Nanobody mutations against a Haladaptatus universal stress protein

The surface covered by this nanobody was mostly helical. One helix of the target, a universal stress protein from an unclassified Haladaptatus, presented a mixture of hydrophobic and acidic side chains, and the end of a second helix lay beside it.

Target sequence: MRILVAIDSSECSFTALSYALDLYEMGGVELDVVHVTDFKTDATEALVAKAREMLADAGIDTEPEVVTNLGLDTPKASVRVGQRIVELATERGADQIVVGRHGETGMLEKIILGSTSETVVKGAEIPVTVIPA

Starting nanobody (VHH) sequence: QVQLQESGGGLVQAGGSLRLSCAASGTTLSTYATGWYRQAPGKEREFVATIFRFGFTRYADSVKGRFTISRDNAKNTVYLQMNSLKPEDTAVYYCAVLRRPRGPPDYWGQGTQVTVSS

Predicted structure:
Amino acid sequence: MRILVAIDSSECSFTALSYALDLYEMGGVELDVVHVTDFKTDATEALVAKAREMLADAGIDTEPEVVTNLGLDTPKASVRVGQRIVELATERGADQIVVGRHGETGMLEKIILGSTSETVVKGAEIPVTVIPA
Amino acid sequence: QVQLQESGGGLVQAGGSLRLSCAASGTTLSTYATGWYRQAPGKEREFVATIFRFGFTRYADSVKGRFTISRDNAKNTVYLQMNSLKPEDTAVYYCAVLRRPRGPPDYWGQGTQVTVSS
């Protein structure tokens, strides 16, 4: 089983990574951890470092892959990011996508699905697991 | 700092049941993997069961179907329900916290004796 985990700087996305790592520890799972963004920022290095530490604790020596070639035809960044996550899942033969419920703006976490996660859920033809904070 | 206290051990006849408890202070068990290990006289400490952050469980083959690990987050306590006990289950049982799932346990309890008579 191959699982694609999409992370950003949000607590929800790192909770999602922890969930996927629990599945990995049970066995029979391969993880692809990606950060999909229009642009690298100063925050990109910090989130990669945090994810690298979590992966290393599970015995995984690789880093999260940072993916930036999203195409700029869509005005909403969260939609571009979500569409790219779905494309990556297909390209890599993922059996499941794991994402946080919200991105970096989690004010309405209880009842609202973030725009990136909504795009993934609507676009994916494979199971999507959405993790709250 | 982190303290783990096991309880519920004792003497039981073969085929009987016991429930072990591991109460934690100085840490929140739901943020880490928690495991049970055991050491029989003259043997090395061996893995029994793990409960992961999101409630997934893993068992040693020798206890599958007989033992159940569970967690009560409100009580910050992990349990080991041991059914169909055999004399081979006789050991000191230790609770352990694993901050790194693939690493050695970071914190150990003092242990509780389980003795299964024939």
């Amino acid at each position: 089983m191959r699982i694609l985990v999409a992370i950003d700087s949000s607590e929800c996305s790192f909770t999602a990574l922890s969930y996927a790592l629990d599945l990995y520890e049970m066995g029979g799972v391969e993880l692809d951890v990606v950060h999909v963004t229009d642009f690298k920022t100063d925050a990109t290095e910090a989130l990669v470092a945090k994810a690298r530490e979590m992966l290393a604790d599970a015995g995984i020596d690789t880093e999260p892959e940072v993916v930036t070639n999203l195409g700029l035809d869509t005005p909403k960044a969260s939609v571009r990011v979500g569409q790219r996550i779905v494309e990556l899942a297909t390209e890599r033969g993922a059996d499941q996508i794991v994402v946080g419920r919200h991105g970096e703006t989690g004010m309405l976490e209880k009842i609202i699905l973030g725009s990136t996660s909504e795009t993934v859920v609507k676009g994916a033809e494979i199971p999507v697991t959405v993790i709250p904070a | 700092q982190v303290q783990l206290q096991e309880s519920g051990g004792g003497l039981v006849q073969a085929g009987g049941s016991l429930r072990l408890s591991c109460a934690a202070s100085g840490t929140t068990l739901s943020t880490y993997a928690t495991g049970w290990y055991r050491q029989a006289p003259g043997k090395e400490r061996e893995f029994v069961a793990t409960i992961f952050r999101f409630g997934f469980t893993r068992y040693a083959d020798s206890v599958k179907g007989r033992f159940t690990i569970s967690r009560d987050n409100a009580k910050n306590t992990v349990y080991l329900q041991m059914n169909s006990l055999k004399p081979e289950d006789t050991a000191v049982y230790y609770c352990a916290v694993l901050r790194r799932p693939r690493g050695p346990p970071d914190y150990w309890g003092q242990g509780t004796q389980v003795t299964v008579s024939s």

All structures and binding effects here were computed with a model, not measured. Residues were numbered sequentially along each chain, without an antibody numbering scheme.

In the starting design, the binder's CDR2 loop set F52, R53, F54 and F56 against the target helix running through T15 to M26. From CDR3, binder R100, P101 and R102 reached target Y24 and E25 on one side and target D57 and A58 on the other. Each mutant was made from the best design so far, called the parent, and compared with it.

1. F52H in CDR2 was expected to hurt binding. The parent's phenylalanine rested against target D22 and E25, whereas the histidine mutant could not be placed on the target with confidence. Although both target residues are acidic, their side chains also contain methylene groups, which may have suited a nonpolar neighbour better than a polar ring. The parent was kept.

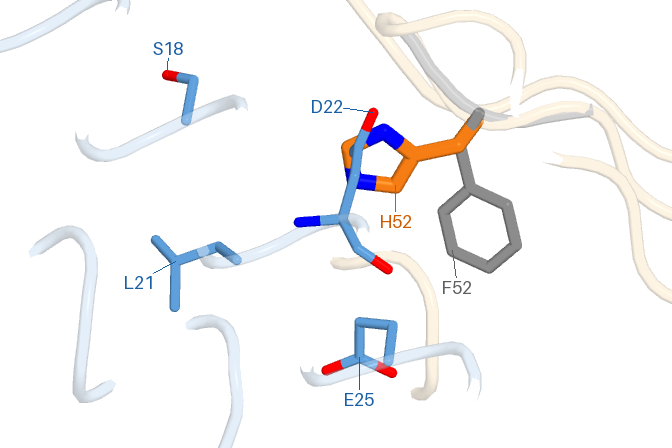
F52H laid onto the parent's pose, with the old side chain in gray, the new one in orange and target S18, L21, D22 and E25 in blue. These views use one predicted model apiece and draw its polar contacts as dashes; only those that persist from model to model count as bonds in the text.

2. The CDR3 mutation P101V was expected to make little difference. Proline lay against target E25, and valine did the same. One small nonpolar side chain apparently stood in for another, which suggested that the rigid proline ring was not essential to this loop. The mutation was not carried forward.

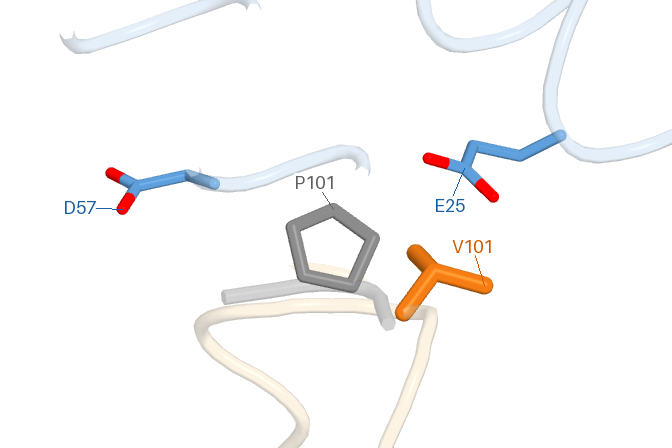
P101V with target E25 and D57.

3. F52L was expected to help, and this mutant became the parent. Leucine kept the contact with target D22 but gave up the one with E25, while binder R58 came to lie against target M26. A smaller side chain that was still hydrophobic may have let CDR2 settle more comfortably on the helix, so that part of the benefit arose away from the mutated residue.

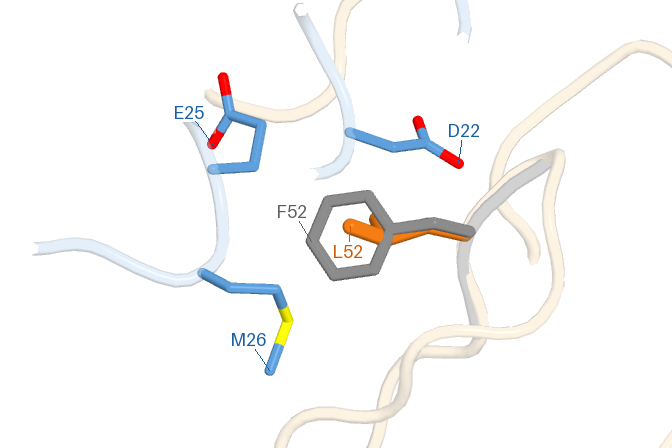
F52L beside target D22, E25 and M26.

4. Exchanging one basic residue for another in CDR2, R58K, was expected to help. Like arginine, lysine leaned on target M26, and it added a hydrogen bond to the backbone of target E25. Its compact amino group may have reached that backbone more easily than a broad guanidinium could. Elsewhere, binder P101 gained contact with target D57 and A58, and binder R53 lost its packing against target S18. The new parent carried F52L and R58K.

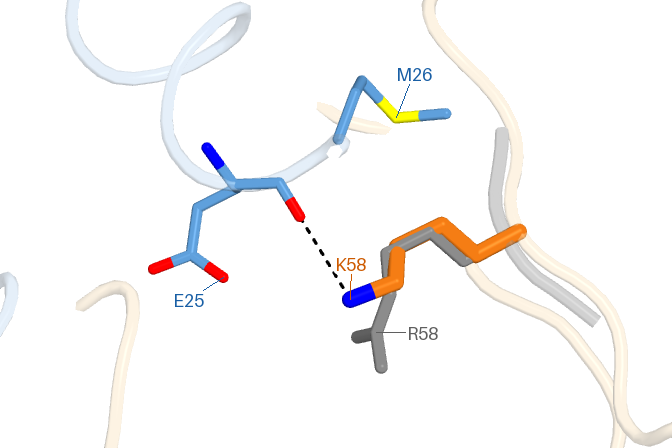
R58K next to target E25 and M26.

5. L52N was expected to hurt badly. In the current parent, binder L52 nestled among target D22, E25 and M26, but with asparagine no reliable binding arrangement emerged. Asparagine is fairly close to leucine in shape, so the likely problem was its polar amide, which is costly to remove from water without good hydrogen-bond partners. Leucine stayed.

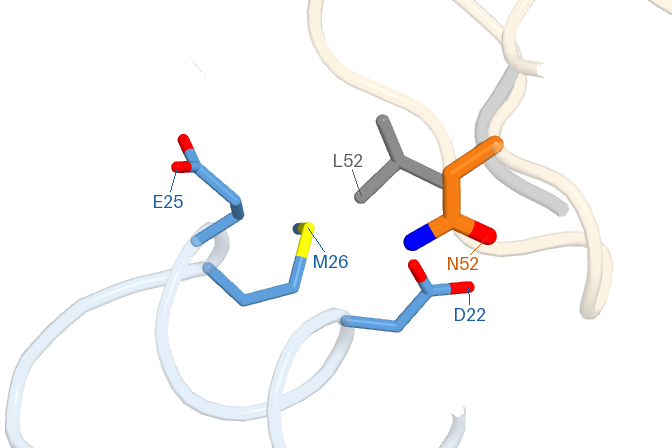
L52N laid onto the parent's pose, near target D22, E25 and M26.

6. Removing a CDR3 side chain with R102G was expected to hurt. Arginine had formed a salt bridge with target E25 and touched target A58, while glycine offered a backbone hydrogen bond to E25. Binder P101 also lost contact with target D57 and A58. Binder R53 gained packing against target S18 and D22 and a hydrogen bond to the S18 backbone, but this apparently did not repay the losses in CDR3. The parent was retained.

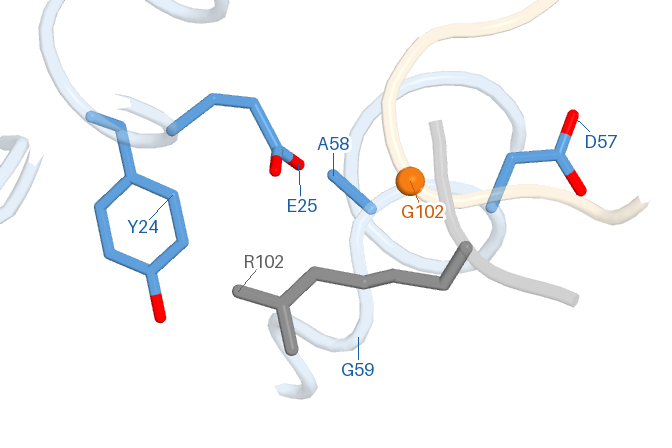
R102G among target Y24, E25, D57, A58 and G59.

7. P101S was expected to hurt and was set aside. The parent's proline lay against target D57 and A58, of which serine kept only A58, although binder R102 picked up contact with target G59. Since valine had been tolerated here in an earlier parent, serine may simply have offered too little carbon surface to cover the end of the second helix.

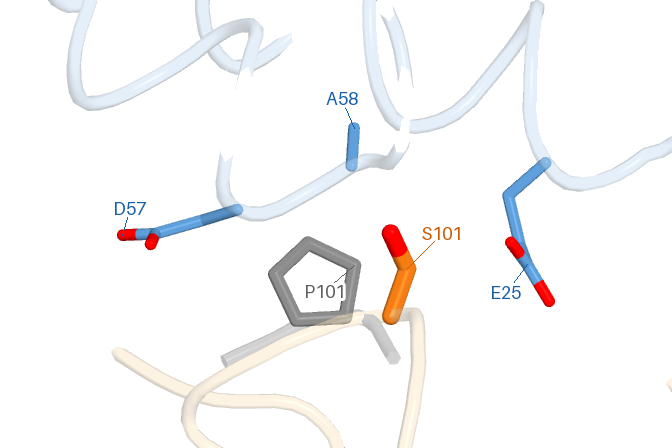
P101S with target E25, D57 and A58.

8. In CDR2, F56H was expected to hurt severely. Phenylalanine had spread across target Y19, D22, L23 and M26, a largely hydrophobic patch, and the histidine mutant yielded no trustworthy placement. Histidine is also a flat ring, but it is smaller and more polar, and was probably a poor cover for that patch. The parent stood.

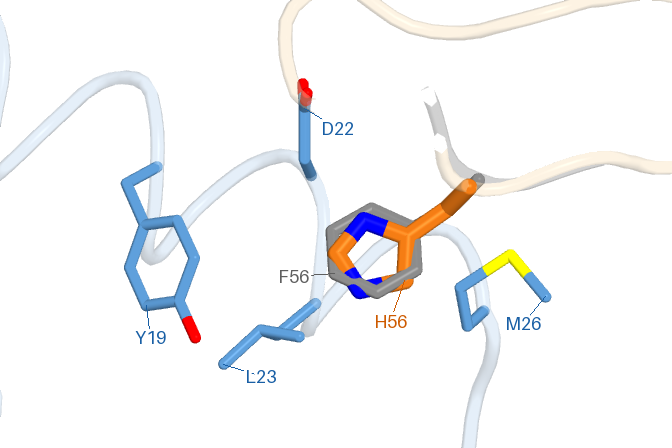
F56H facing target Y19, D22, L23 and M26.

9. The mutation R100P, in CDR3, was expected to hurt. Arginine had rested on target D57, which proline only grazed, and the neighbouring binder residue P101 lost its D57 contact too. The loss of a long, positively charged side chain beside an aspartate was a plausible cause. The mutant was dropped.

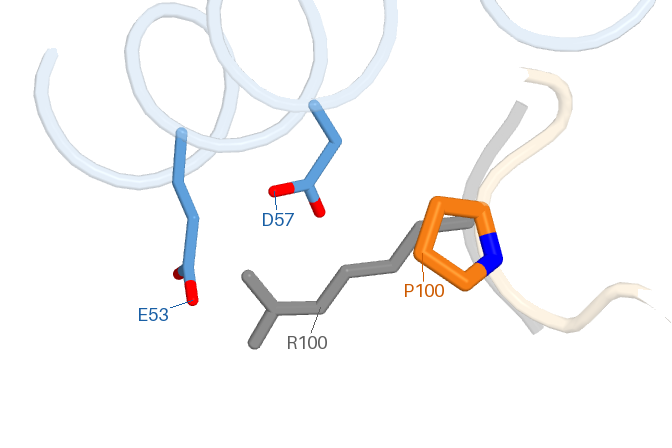
R100P near target E53 and D57.

10. F56L was expected to hurt a great deal. Leucine still met target D22, L23 and M26, but it no longer reached target Y19 as phenylalanine had. Taken with F56H, this suggested that neither a ring nor hydrophobicity alone was enough, and that the position needed a large nonpolar surface spanning the whole patch. The same substitution had been favored at binder position 52, a reminder that its effect depends on the surroundings. F56 was kept.

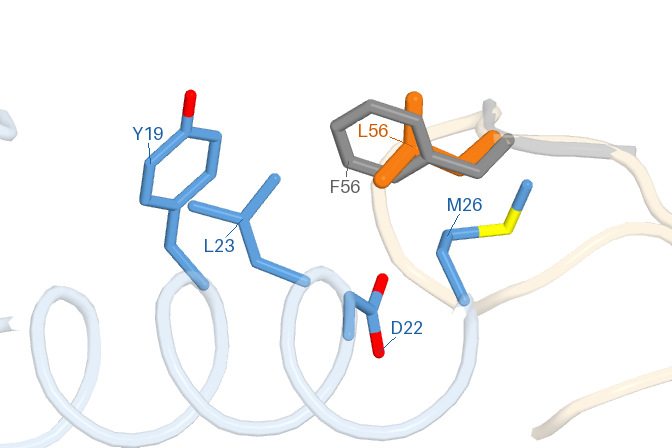
F56L facing target Y19, D22, L23 and M26.

11. Introducing an aromatic ring with K58Y was expected to hurt greatly. Lysine's hydrogen bond to the target E25 backbone and its packing against M26 gave way to glancing contacts. Binder L52 also lost target M26, and binder P101 lost target D57 and A58. In exchange, binder R53 touched target S18, and binder R100 packed against target E53 and formed a salt bridge with it. Such scattered changes suggested that the rigid ring had shifted the binder's seating. Lysine remained.

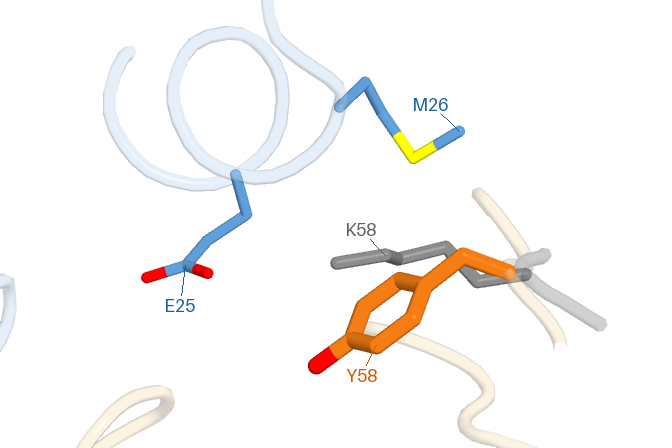
K58Y next to target E25 and M26.

12. T57L in CDR2 was expected neither to help nor to hurt. Threonine only brushed target M26, and the larger leucine did no more. Although it sat between binder F56 and K58, this side chain seemed to lie mostly outside the interface. The parent was left unchanged.

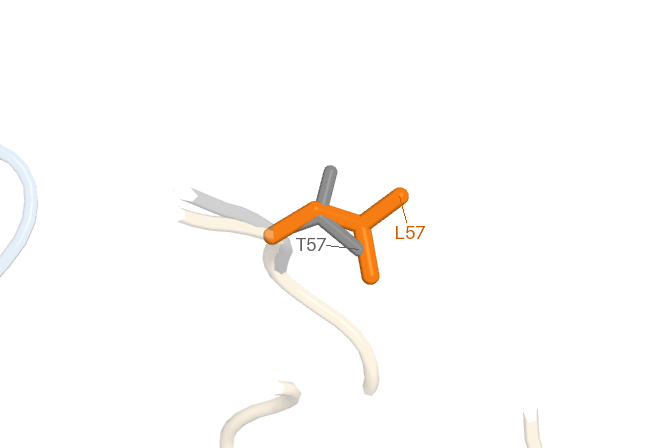
T57L, with no target residue close enough to be drawn.

13. F54R, also in CDR2, was expected to hurt severely. The parent's phenylalanine lay along target T15, S18, Y19 and D22, and its backbone formed a hydrogen bond with D22. The arginine mutant could not be positioned reliably. A positive charge might seem attractive near an aspartate, but it probably could not replace a broad nonpolar face lying across successive helical turns. The mutation was discarded.

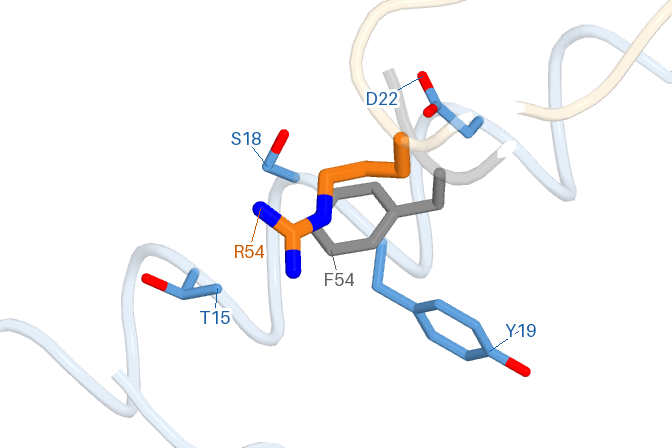
F54R alongside target T15, S18, Y19 and D22.

14. A hydrophobic replacement at the same position, F54I, was also expected to hurt badly. Where phenylalanine had covered target T15, S18, Y19 and D22, isoleucine gave no dependable complex from which to read contacts. With both a charged and an aliphatic substitute disfavored, the size and flatness of the ring seemed to matter. F54 stayed in the parent.

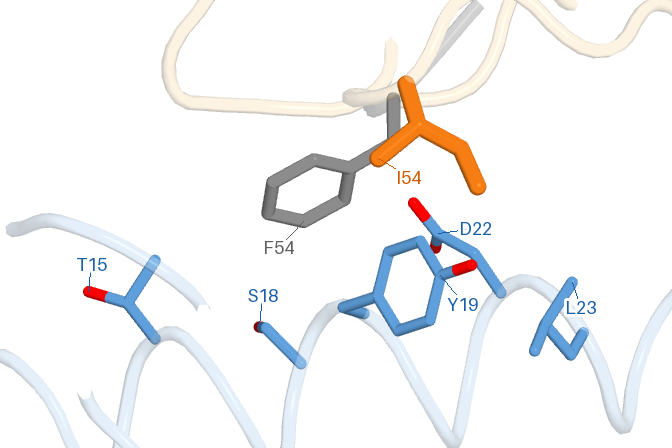
F54I alongside target T15, S18, Y19, D22 and L23.

15. Trimming a side chain with L52A was expected to hurt a great deal. Leucine had filled the space by target D22, E25 and M26, and the placement of the alanine mutant was uncertain. A methyl group was probably too small for that space. Together, the variants at this position pointed to a need for nonpolar bulk, with phenylalanine workable and leucine the better fit. The parent was kept.

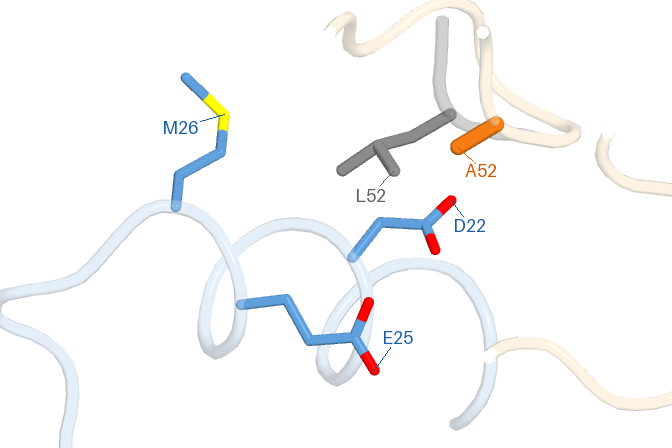
L52A beside target D22, E25 and M26.

16. R100Q was expected to hurt greatly and was not adopted. Glutamine kept arginine's packing against target D57 and even added a hydrogen bond to it. However, binder K58 lost its hydrogen bond to the target E25 backbone, and binder P101 lost target D57 and A58. As with R100P, removing a positive charge near an acidic surface may have contributed, and the new local bond apparently counted for less than the losses elsewhere.

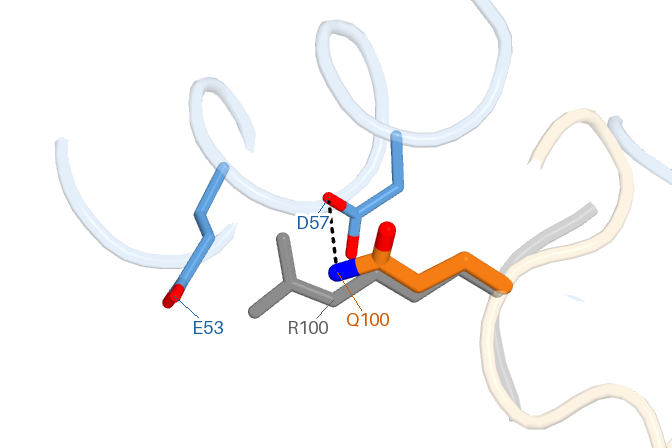
R100Q near target E53 and D57.

17. P101R was expected to help, and the mutant became the parent. Proline had touched only target D57 and A58. Arginine kept those contacts, extended along target L21 and E25, and formed salt bridges with D22 and E25. It also hydrogen-bonded to the side chain and backbone of target S18, while its own backbone bonded to D57. Binder R102 gained target G59, although binder L52 lost target M26 and binder K58 lost its hydrogen bond to E25. A long side chain with a charged tip seemed well suited to bridging the two helices.

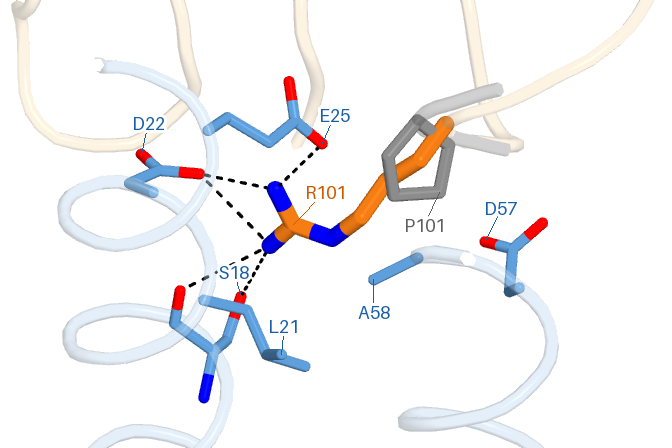
P101R among target S18, L21, D22, E25, D57 and A58.

The best design overall carried F52L, R58K and P101R. Together these mutations were expected to help greatly relative to the start, and the interface was predicted with confidence.

Final nanobody sequence: QVQLQESGGGLVQAGGSLRLSCAASGTTLSTYATGWYRQAPGKEREFVATILRFGFTKYADSVKGRFTISRDNAKNTVYLQMNSLKPEDTAVYYCAVLRRRRGPPDYWGQGTQVTVSS

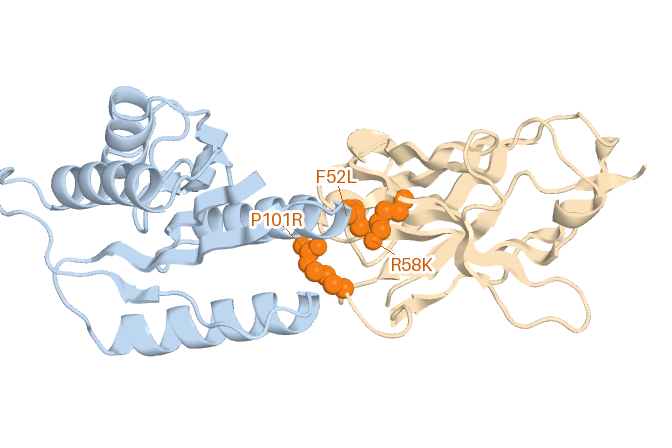
The whole final complex, with the target in pale blue, the binder in pale orange and the side chains changed by F52L, R58K and P101R as orange spheres.

Against this target, the predictions favored a hydrophobic CDR2 lying along the first helix. Binder positions 54 and 56 did best with phenylalanine, the former covering target T15, S18, Y19 and D22 and the latter Y19, D22, L23 and M26, while the backbones of binder R53 and F54 hydrogen-bonded to D22. Binder position 52 favored a medium-sized nonpolar leucine against target D22, and position 58 a flexible lysine against target M26. Binder position 57 was indifferent to the one change tried.

In CDR3, the predictions favored long, positively charged side chains facing the acidic surface, notably an arginine at binder position 101 that reached target D22 and E25. Arginine was also preferred at binder positions 100 and 102, though both were tested only before P101R, and R100 was not among the final contacts. The changes to avoid in the binder were polar or tiny residues at 52, loss of the phenyl ring at 54 or 56, a bulky tyrosine at 58, a small polar residue at 101, and removal of the flanking arginines at 100 and 102.